Nanobody side chains at the HTH domain of the Yersinia pestis F1 operon regulator

The target was the AraC/XylS-type HTH domain of the Yersinia pestis F1 operon positive regulatory protein: NSIIQYIEENLESKFINIDCLVLYSGFSRRYLQISFKEYVGMPIGTYIRVRRASRAAALLRLTRLTIIEISAKLFYDSQQTFTREFKKIFGYTPRQYRMI

The starting binder was a 125-residue nanobody: EVQLVESGGGVVQPGGSLRLSCAASGFTVSVSAMYWYRQAAGIERELIASIGPFGSTYYVDSVKGRFTISRDNSENTMYLQMNSLRAEDTGLYYCAKSKYYVAFARGPPAEFLYWGQGTLVTVSS

Folding the sequences together gives this model.
Amino acid sequence: NSIIQYIEENLESKFINIDCLVLYSGFSRRYLQISFKEYVGMPIGTYIRVRRASRAAALLRLTRLTIIEISAKLFYDSQQTFTREFKKIFGYTPRQYRMI
Amino acid sequence: EVQLVESGGGVVQPGGSLRLSCAASGFTVSVSAMYWYRQAAGIERELIASIGPFGSTYYVDSVKGRFTISRDNSENTMYLQMNSLRAEDTGLYYCAKSKYYVAFARGPPAEFLYWGQGTLVTVSS
């Protein structure tokens, strides 16, 4: 519950991974992974990647930010990584998705 | 391996109801983007309903209010409850699963989907 809110509130503030959530919550890595999957039905790492890509999709449709700017805004390691991850989740590259 | 098996089709009178099932294996229904399509004779398959990985649903106008998509985690099965059936609802009904993590309200390209083999629904008096 609060983990989900924390993820959503910080997608554009900093890089989020399981270690951030361990520090935020005080729970162990294993407890977080198990309990999150039980509550949400999806592994926490997959959830984070899907939510980050979904936020990128919103930025692609609602703003004129460049692909590079969106990738940086959401803390992808590179534009190349952003493109690969986005396509894995949406089936389109960010550029393709913006045009459809 | 992803497999989808539809069932529950049959012959029903106008105004009647049917519930279609889509039994899934090789993936978890409850967190998948999934769809129901139908195909009347001589027409391309048309999207009728979708459900996203986090439960949001979409229905085309012609079925809105009459059809309900749902899923059951314990059975790993998606359902389509069809009420107030009309002659125009006759056709093959397919369930489909996205190869990707998100649902498209207007449906994705067909190549983004795994398909079931379909179940026939006939609405006639």
């Amino acid at each position: 519950n609060s983990i989900i809110q924390y993820i959503e509130e910080n997608l554009e503030s900093k890089f989020i991974n399981i270690d951030c959530l361990v520090l935020y919550s005080g729970f162990s890595r294993r407890y977080l992974q198990i309990s999150f999957k039980e509550y949400v039905g999806m592994p926490i790492g997959t959830y984070i990647r899907v939510r980050r890509a979904s936020r990128a999709a919103a930025l692609l449709r609602l703003t004129r930010l460049t692909i590079i700017e969106i990738s940086a805004k959401l803390f992808y390691d590179s534009q190349q990584t952003f493109t690969r991850e986005f396509k894995k989740i949406f089936g389109y590259t960010p550029r393709q998705y913006r045009m459809i | 391996e992803v497999q989808l098996v539809e069932s529950g089709g049959g012959v029903v009178q106008p105004g009647g109801s049917l519930r279609l099932s889509c039994a899934a294996s090789g993936f978890t229904v409850s967190v998948s983007a999934m769809y129901w399509y139908r195909q009347a004779a001589g027409i391309e398959r048309e999207l009728i309903a979708s459900i996203g990985p986090f439960g949001s649903t979409y229905y085309v106008d012609s079925v809105k209010g009459r059809f309900t998509i749902s899923r059951d985690n314990s059975e790993n099965t998606m359902y389509l409850q069809m009420n107030s059936l009309r002659a125009e609802d006759t056709g093959l009904y397919y369930c489909a699963k996205s190869k990707y993590y998100v649902a498209f309200a207007r449906g994705p390209p067909a190549e983004f989907l795994y398909w079931g083999q379909g179940t026939l629904v006939t609405v006639s008096s």

All structures and binding effects described here were inferred by computation, not observed in experiments. Numbering is sequential along each chain and follows no antibody scheme, and residues belong to the binder unless marked as the target's.

The site had two largely hydrophobic patches. On one, V31 of CDR1 lay against target G41 and M42, and F54 of CDR2 against target M42, Y47, V50 and R51. On the other, CDR3 covered target I89, F90, G91, Y92 and Y97. Y101 bridged the two and made a backbone hydrogen bond with target I89. Each design was compared with the parent sequence, meaning the best one up to that point.

The first design was V31H/P109S, written here as V31->H/P109->S. The valine had rested on target G41 and M42, and the proline on target Y92. Predicted affinity was far lower, and no reliable binding pose emerged. Putting polar groups at nonpolar contacts may have been costly, though neither swap could be blamed alone.

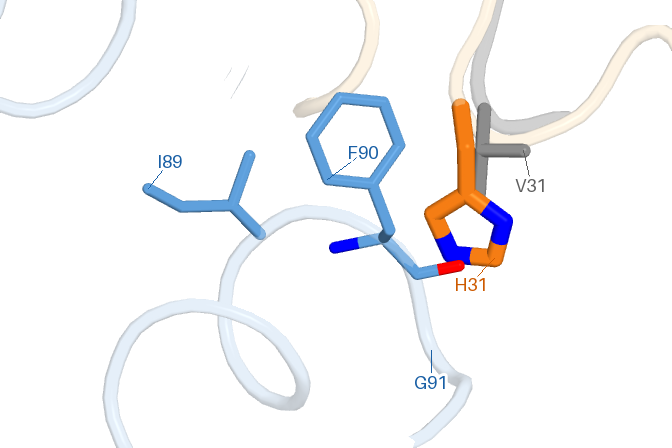
V31->H with the old binder laid onto the new pose, showing the old side chain in gray, the new one in orange and target I89, F90 and G91 in blue. Throughout, dashed lines are the polar contacts of just the one model drawn; a bond that most other predictions lack is treated as absent in the text.

V102->A/F104->P changed the middle of CDR3, where V102 had touched target F90, and F104 target F90, Y92 and Y97. The modelled interaction got stronger, and this became the parent sequence. A102 still met target F90 and added a backbone hydrogen bond to target I89, while P104 sat against target Y92, Y97 and I100. Together, the smaller residues may have let the loop settle closer.

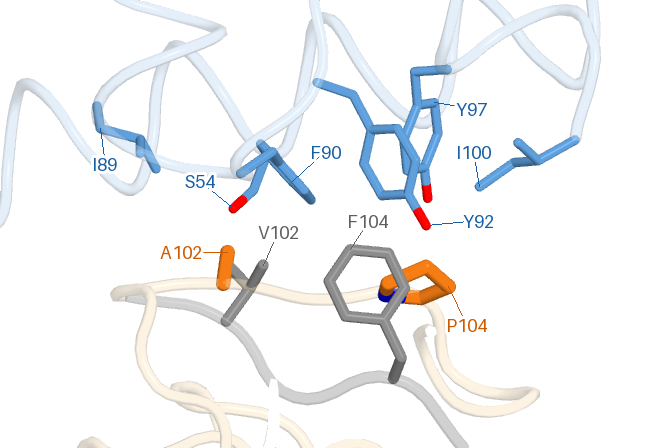
V102->A/F104->P among target I89, F90, Y92, Y97 and I100.

Y101->L/A102->V replaced both residues whose backbones bonded to target I89. Y101 had also packed against target M42, T46, V50 and I89, and A102 against target F90. The pair was predicted to weaken binding greatly. The binder could not be placed with confidence, perhaps because losing the ring and enlarging its neighbor disturbed the backbone pairing.

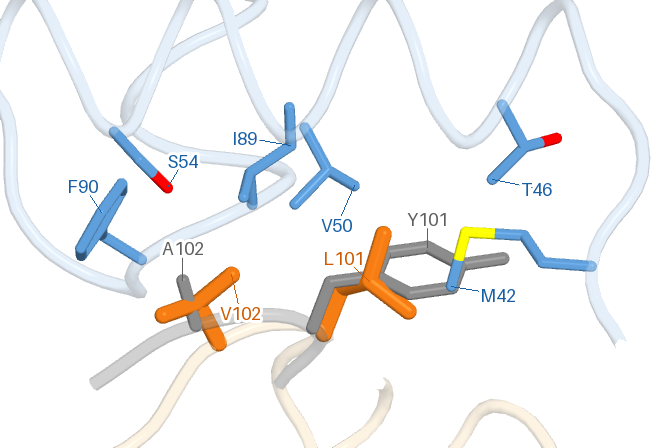
Y101->L/A102->V with target M42, T46, V50, I89 and F90.

In P109->N/F112->N, the outgoing proline had by then only grazed target Y92, and the phenylalanine had covered target G91 and Y92. Predicted affinity was higher, and both swaps were carried forward. N109 made a backbone hydrogen bond to target Y92, which N112 hardly reached. That bond may have outweighed the lost aromatic packing, although the swaps were not tested apart.

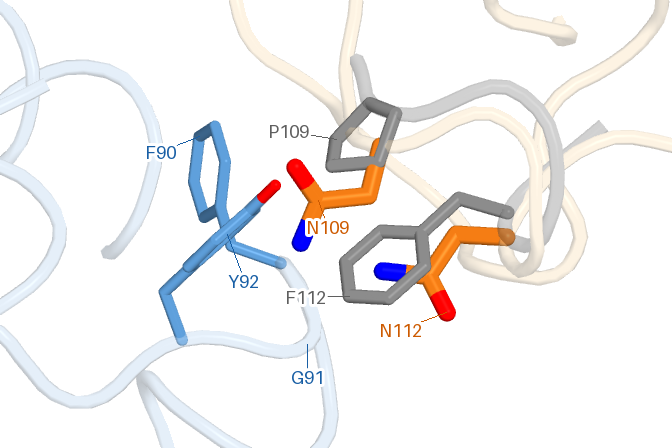
P109->N/F112->N beside target F90, G91 and Y92.

G52->S/P53->L altered two CDR2 residues that had no lasting contact with the target. The modelled interaction was about as strong as before, so the parent sequence stayed. L53 reached target M42 and V50, while S52 remained out of contact. Y100 lost its contact with target I89, so gains and losses may have cancelled.

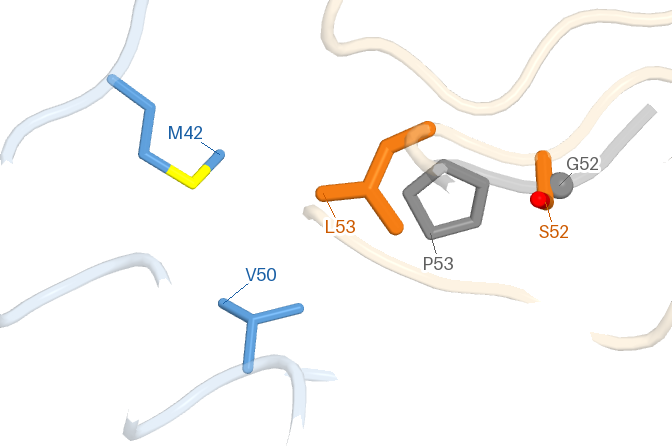
G52->S/P53->L near target M42 and V50.

Y100->F removed the hydroxyl from a ring that had lain on target I89, F90 and G91. Predicted affinity was essentially unchanged, and the tyrosine was retained. Phenylalanine still covered target F90 and G91, which suggested that the ring mattered more than its hydroxyl.

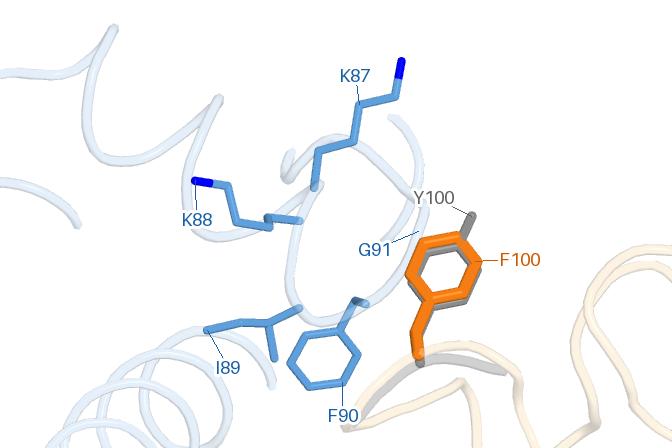
Y100->F alongside target K87, K88, I89, F90 and G91.

V31->S/N109->P exchanged a valine resting on target V40 and M42 and the asparagine bonded to target Y92. The modelled interaction got much weaker, with no dependable pose. Serine offers little nonpolar surface, and proline restricts the backbone and lacks an amide hydrogen, so both patches may have suffered.

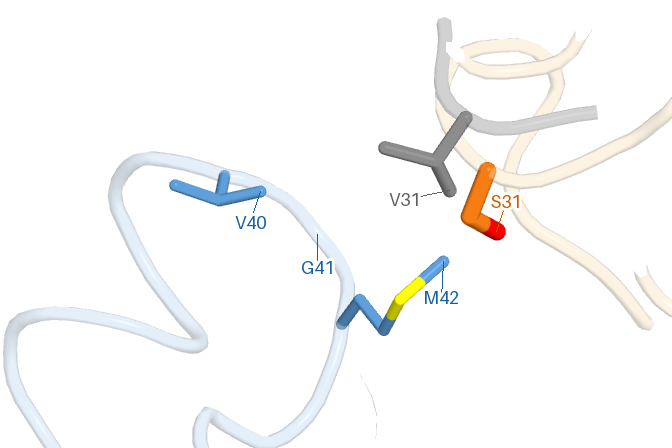
V31->S next to target V40, G41 and M42.

V31->I/F54->Y made two small additions: a carbon to the valine on target V40 and M42, and a hydroxyl to the ring on target Y47, V50 and R51. Predicted affinity fell sharply, and the complex had no well-defined arrangement. The patch may have lacked room for the extra atoms, or a partner for a buried hydroxyl.

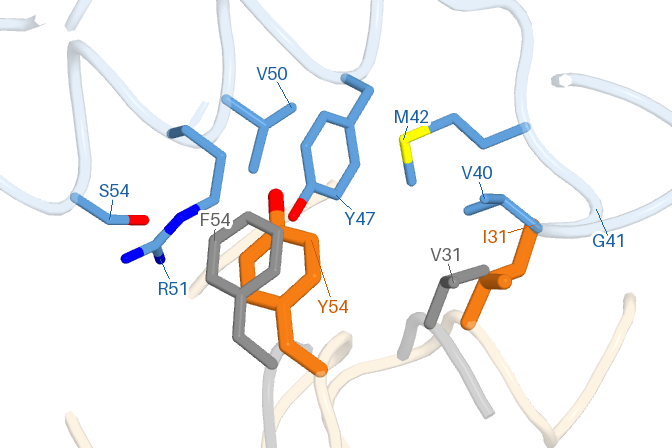
V31->I/F54->Y with target V40, M42, Y47, V50 and R51.

S30->I/V31->W enlarged two CDR1 residues, of which S30 had only brushed target V40 and V31 had packed against target V40 and M42. Binding was predicted to be far weaker. I30 found no stable contact, whereas W31 reached target I4, V40 and Y47 and hydrogen-bonded to the backbone of target V40. These contacts did not explain the loss, though accommodating so large a ring may have strained the loop.

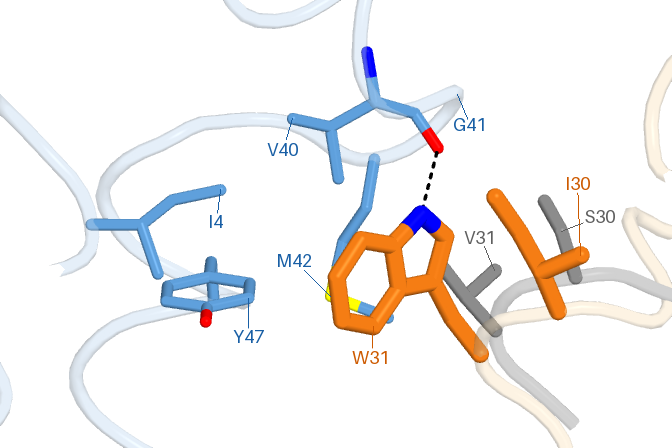
S30->I/V31->W among target I4, V40, G41, M42 and Y47.

Y101->M put a flexible chain in place of the ring lying on target T46 and V50. Predicted affinity was slightly lower. M101 kept the backbone bond to target I89 and touched target V50 and I89, but contact with target T46 disappeared, as did the bond from N109 to target Y92. Methionine seemed to be only a partial substitute for the broad, rigid ring.

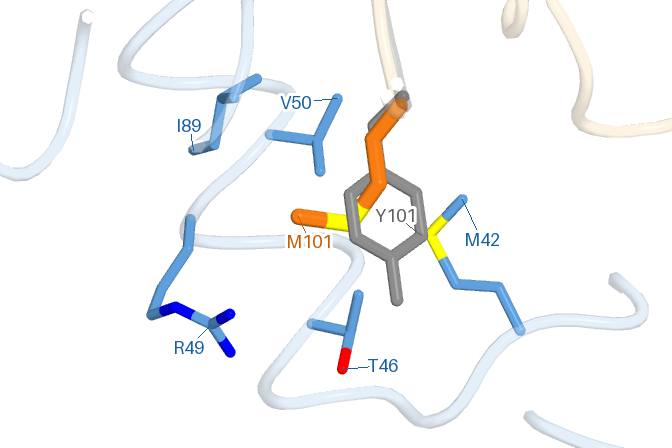
Y101->M with target M42, T46, R49, V50 and I89.

F54->L/N109->L placed leucine where phenylalanine had met target Y47, V50 and R51, and where asparagine had bonded to target Y92. The swaps were predicted to weaken binding severely, and no trustworthy pose remained. Leucine may have filled the ring's place poorly, or shifted the CDR3 backbone at 109.

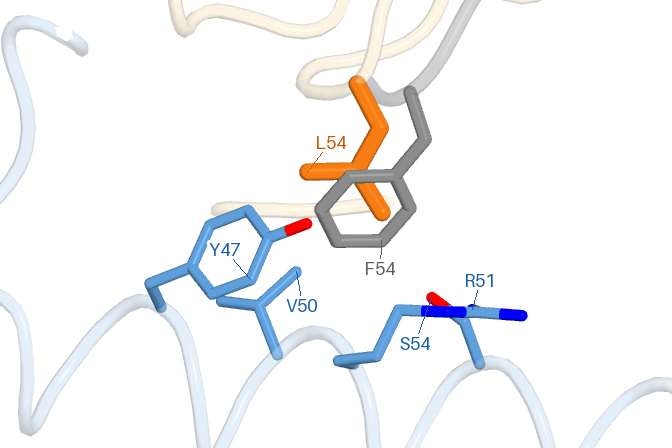
F54->L facing target Y47, V50, R51 and S54.

P53->L/A103->G changed a proline with no persistent target contact and an alanine that had skimmed target F90. The modelled interaction got slightly stronger, making this the parent sequence. L53 packed against target M42 and V50, G103 lay at the fringe of target F90 and Y97, and Y101 regained its packing with target I89. The added hydrophobic contact, a more pliable CDR3, or both could have helped.

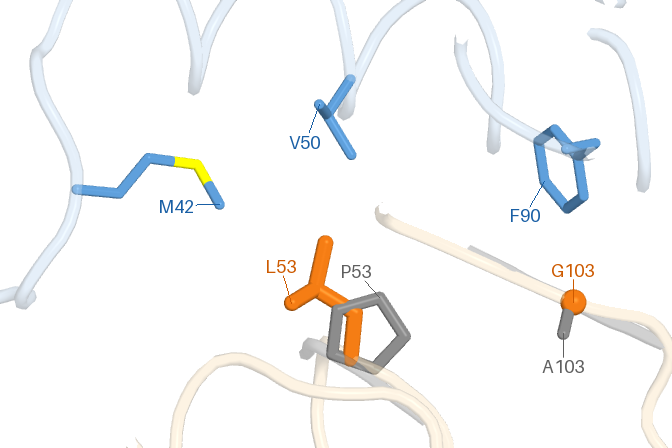
P53->L/A103->G near target M42, V50 and F90.

G52->S was then made alone, at a glycine that still had no regular contact with the target. Predicted affinity was higher, and the serine was kept. It made no lasting contact either, and L53 lost target M42, so the contacts offered no explanation. Serine may have steadied CDR2. Since G52->S/P53->L had been neutral with alanine at 103, the benefit appeared to depend on the surrounding sequence.

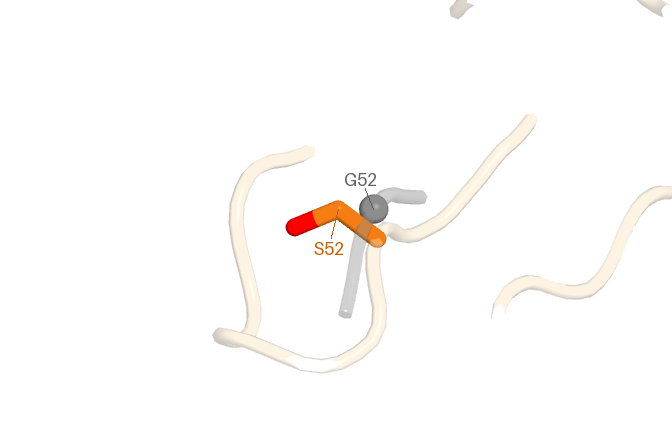
G52->S, with no target residue close enough to be drawn.

S30->I/G103->P involved two peripheral residues, which had lightly touched target V40 and F90, respectively. The modelled interaction got far weaker, and the binder's placement became uncertain. Proline may have distorted the backbone beside A102, but isoleucine at 30 had also appeared in another much weaker prediction, so the cause was unresolved.

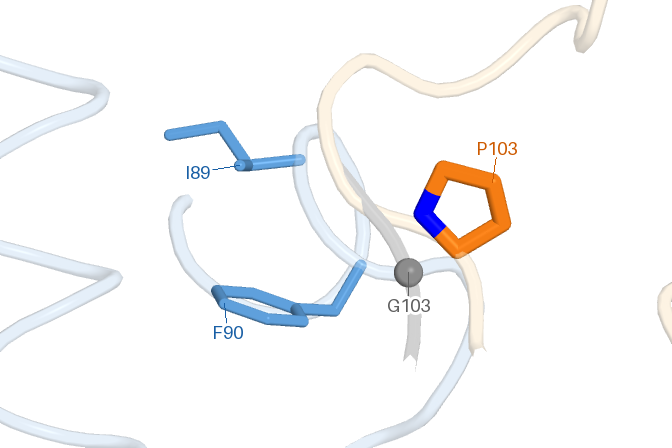
G103->P beside target I89 and F90.

Y100->D/Y101->M replaced adjacent rings, the first lying on target F90 and G91 and the second on target M42, T46, V50 and I89. Predicted affinity was much lower, without a credible pose. Because Y101->M alone had cost little in an earlier parent sequence, the likelier cause was a charge against nonpolar surface, or the loss of both rings at once.

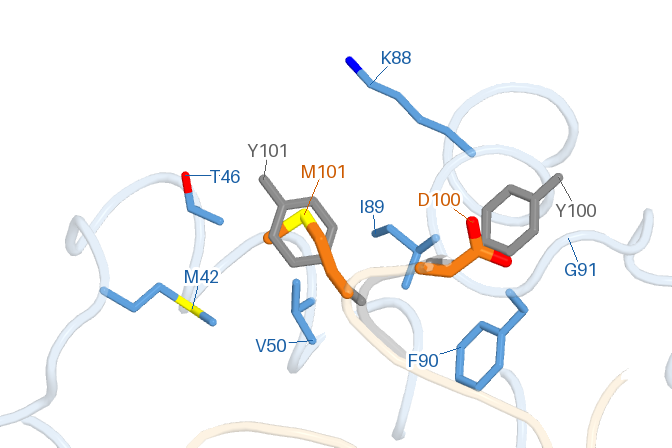
Y100->D/Y101->M with target M42, T46, V50, I89, F90 and G91.

The best design overall carried G52->S/P53->L/V102->A/A103->G/F104->P/P109->N/F112->N, and had a confidently modelled interface and far higher predicted affinity than the start.

Its sequence was: EVQLVESGGGVVQPGGSLRLSCAASGFTVSVSAMYWYRQAAGIERELIASISLFGSTYYVDSVKGRFTISRDNSENTMYLQMNSLRAEDTGLYYCAKSKYYAGPARGPNAENLYWGQGTLVTVSS

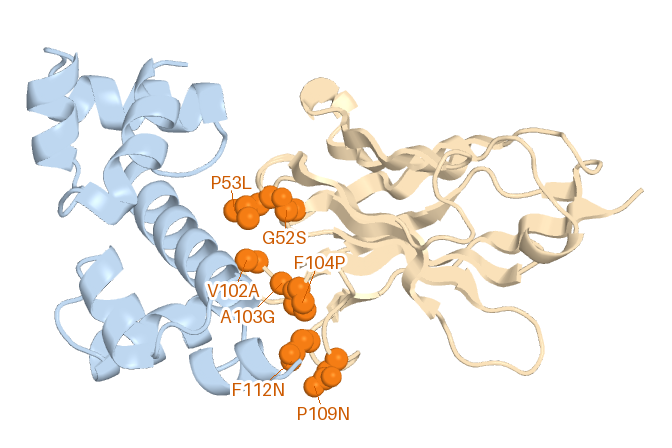
The whole final complex, with the target pale blue, the binder pale orange and the side chains that differ from the start as orange spheres.

On the first patch, the predictions favored valine at 31 against target V40, G41 and M42, leucine at 53 against target V50, and phenylalanine at 54 against target Y47, V50, R51 and S54. Serine at 52 helped in this setting without a lasting contact of its own.

In CDR3, they favored an aromatic ring at 100 over target F90 and G91, then tyrosine at 101 and a small alanine at 102, both with backbones bonded to target I89. The best combination continued with glycine at 103, proline at 104 against target Y92, Y97 and I100, and asparagine at 109 with its backbone bond to target Y92. No ring was needed at 112.

The predictions argued against polar or larger residues at 31, replacing F54, aspartate at 100, leucine at 101, isoleucine at 30 and proline at 103, although each of these warnings came from paired swaps. Overall, they favored closely fitted hydrophobic side chains and backbone hydrogen bonds over sheer bulk.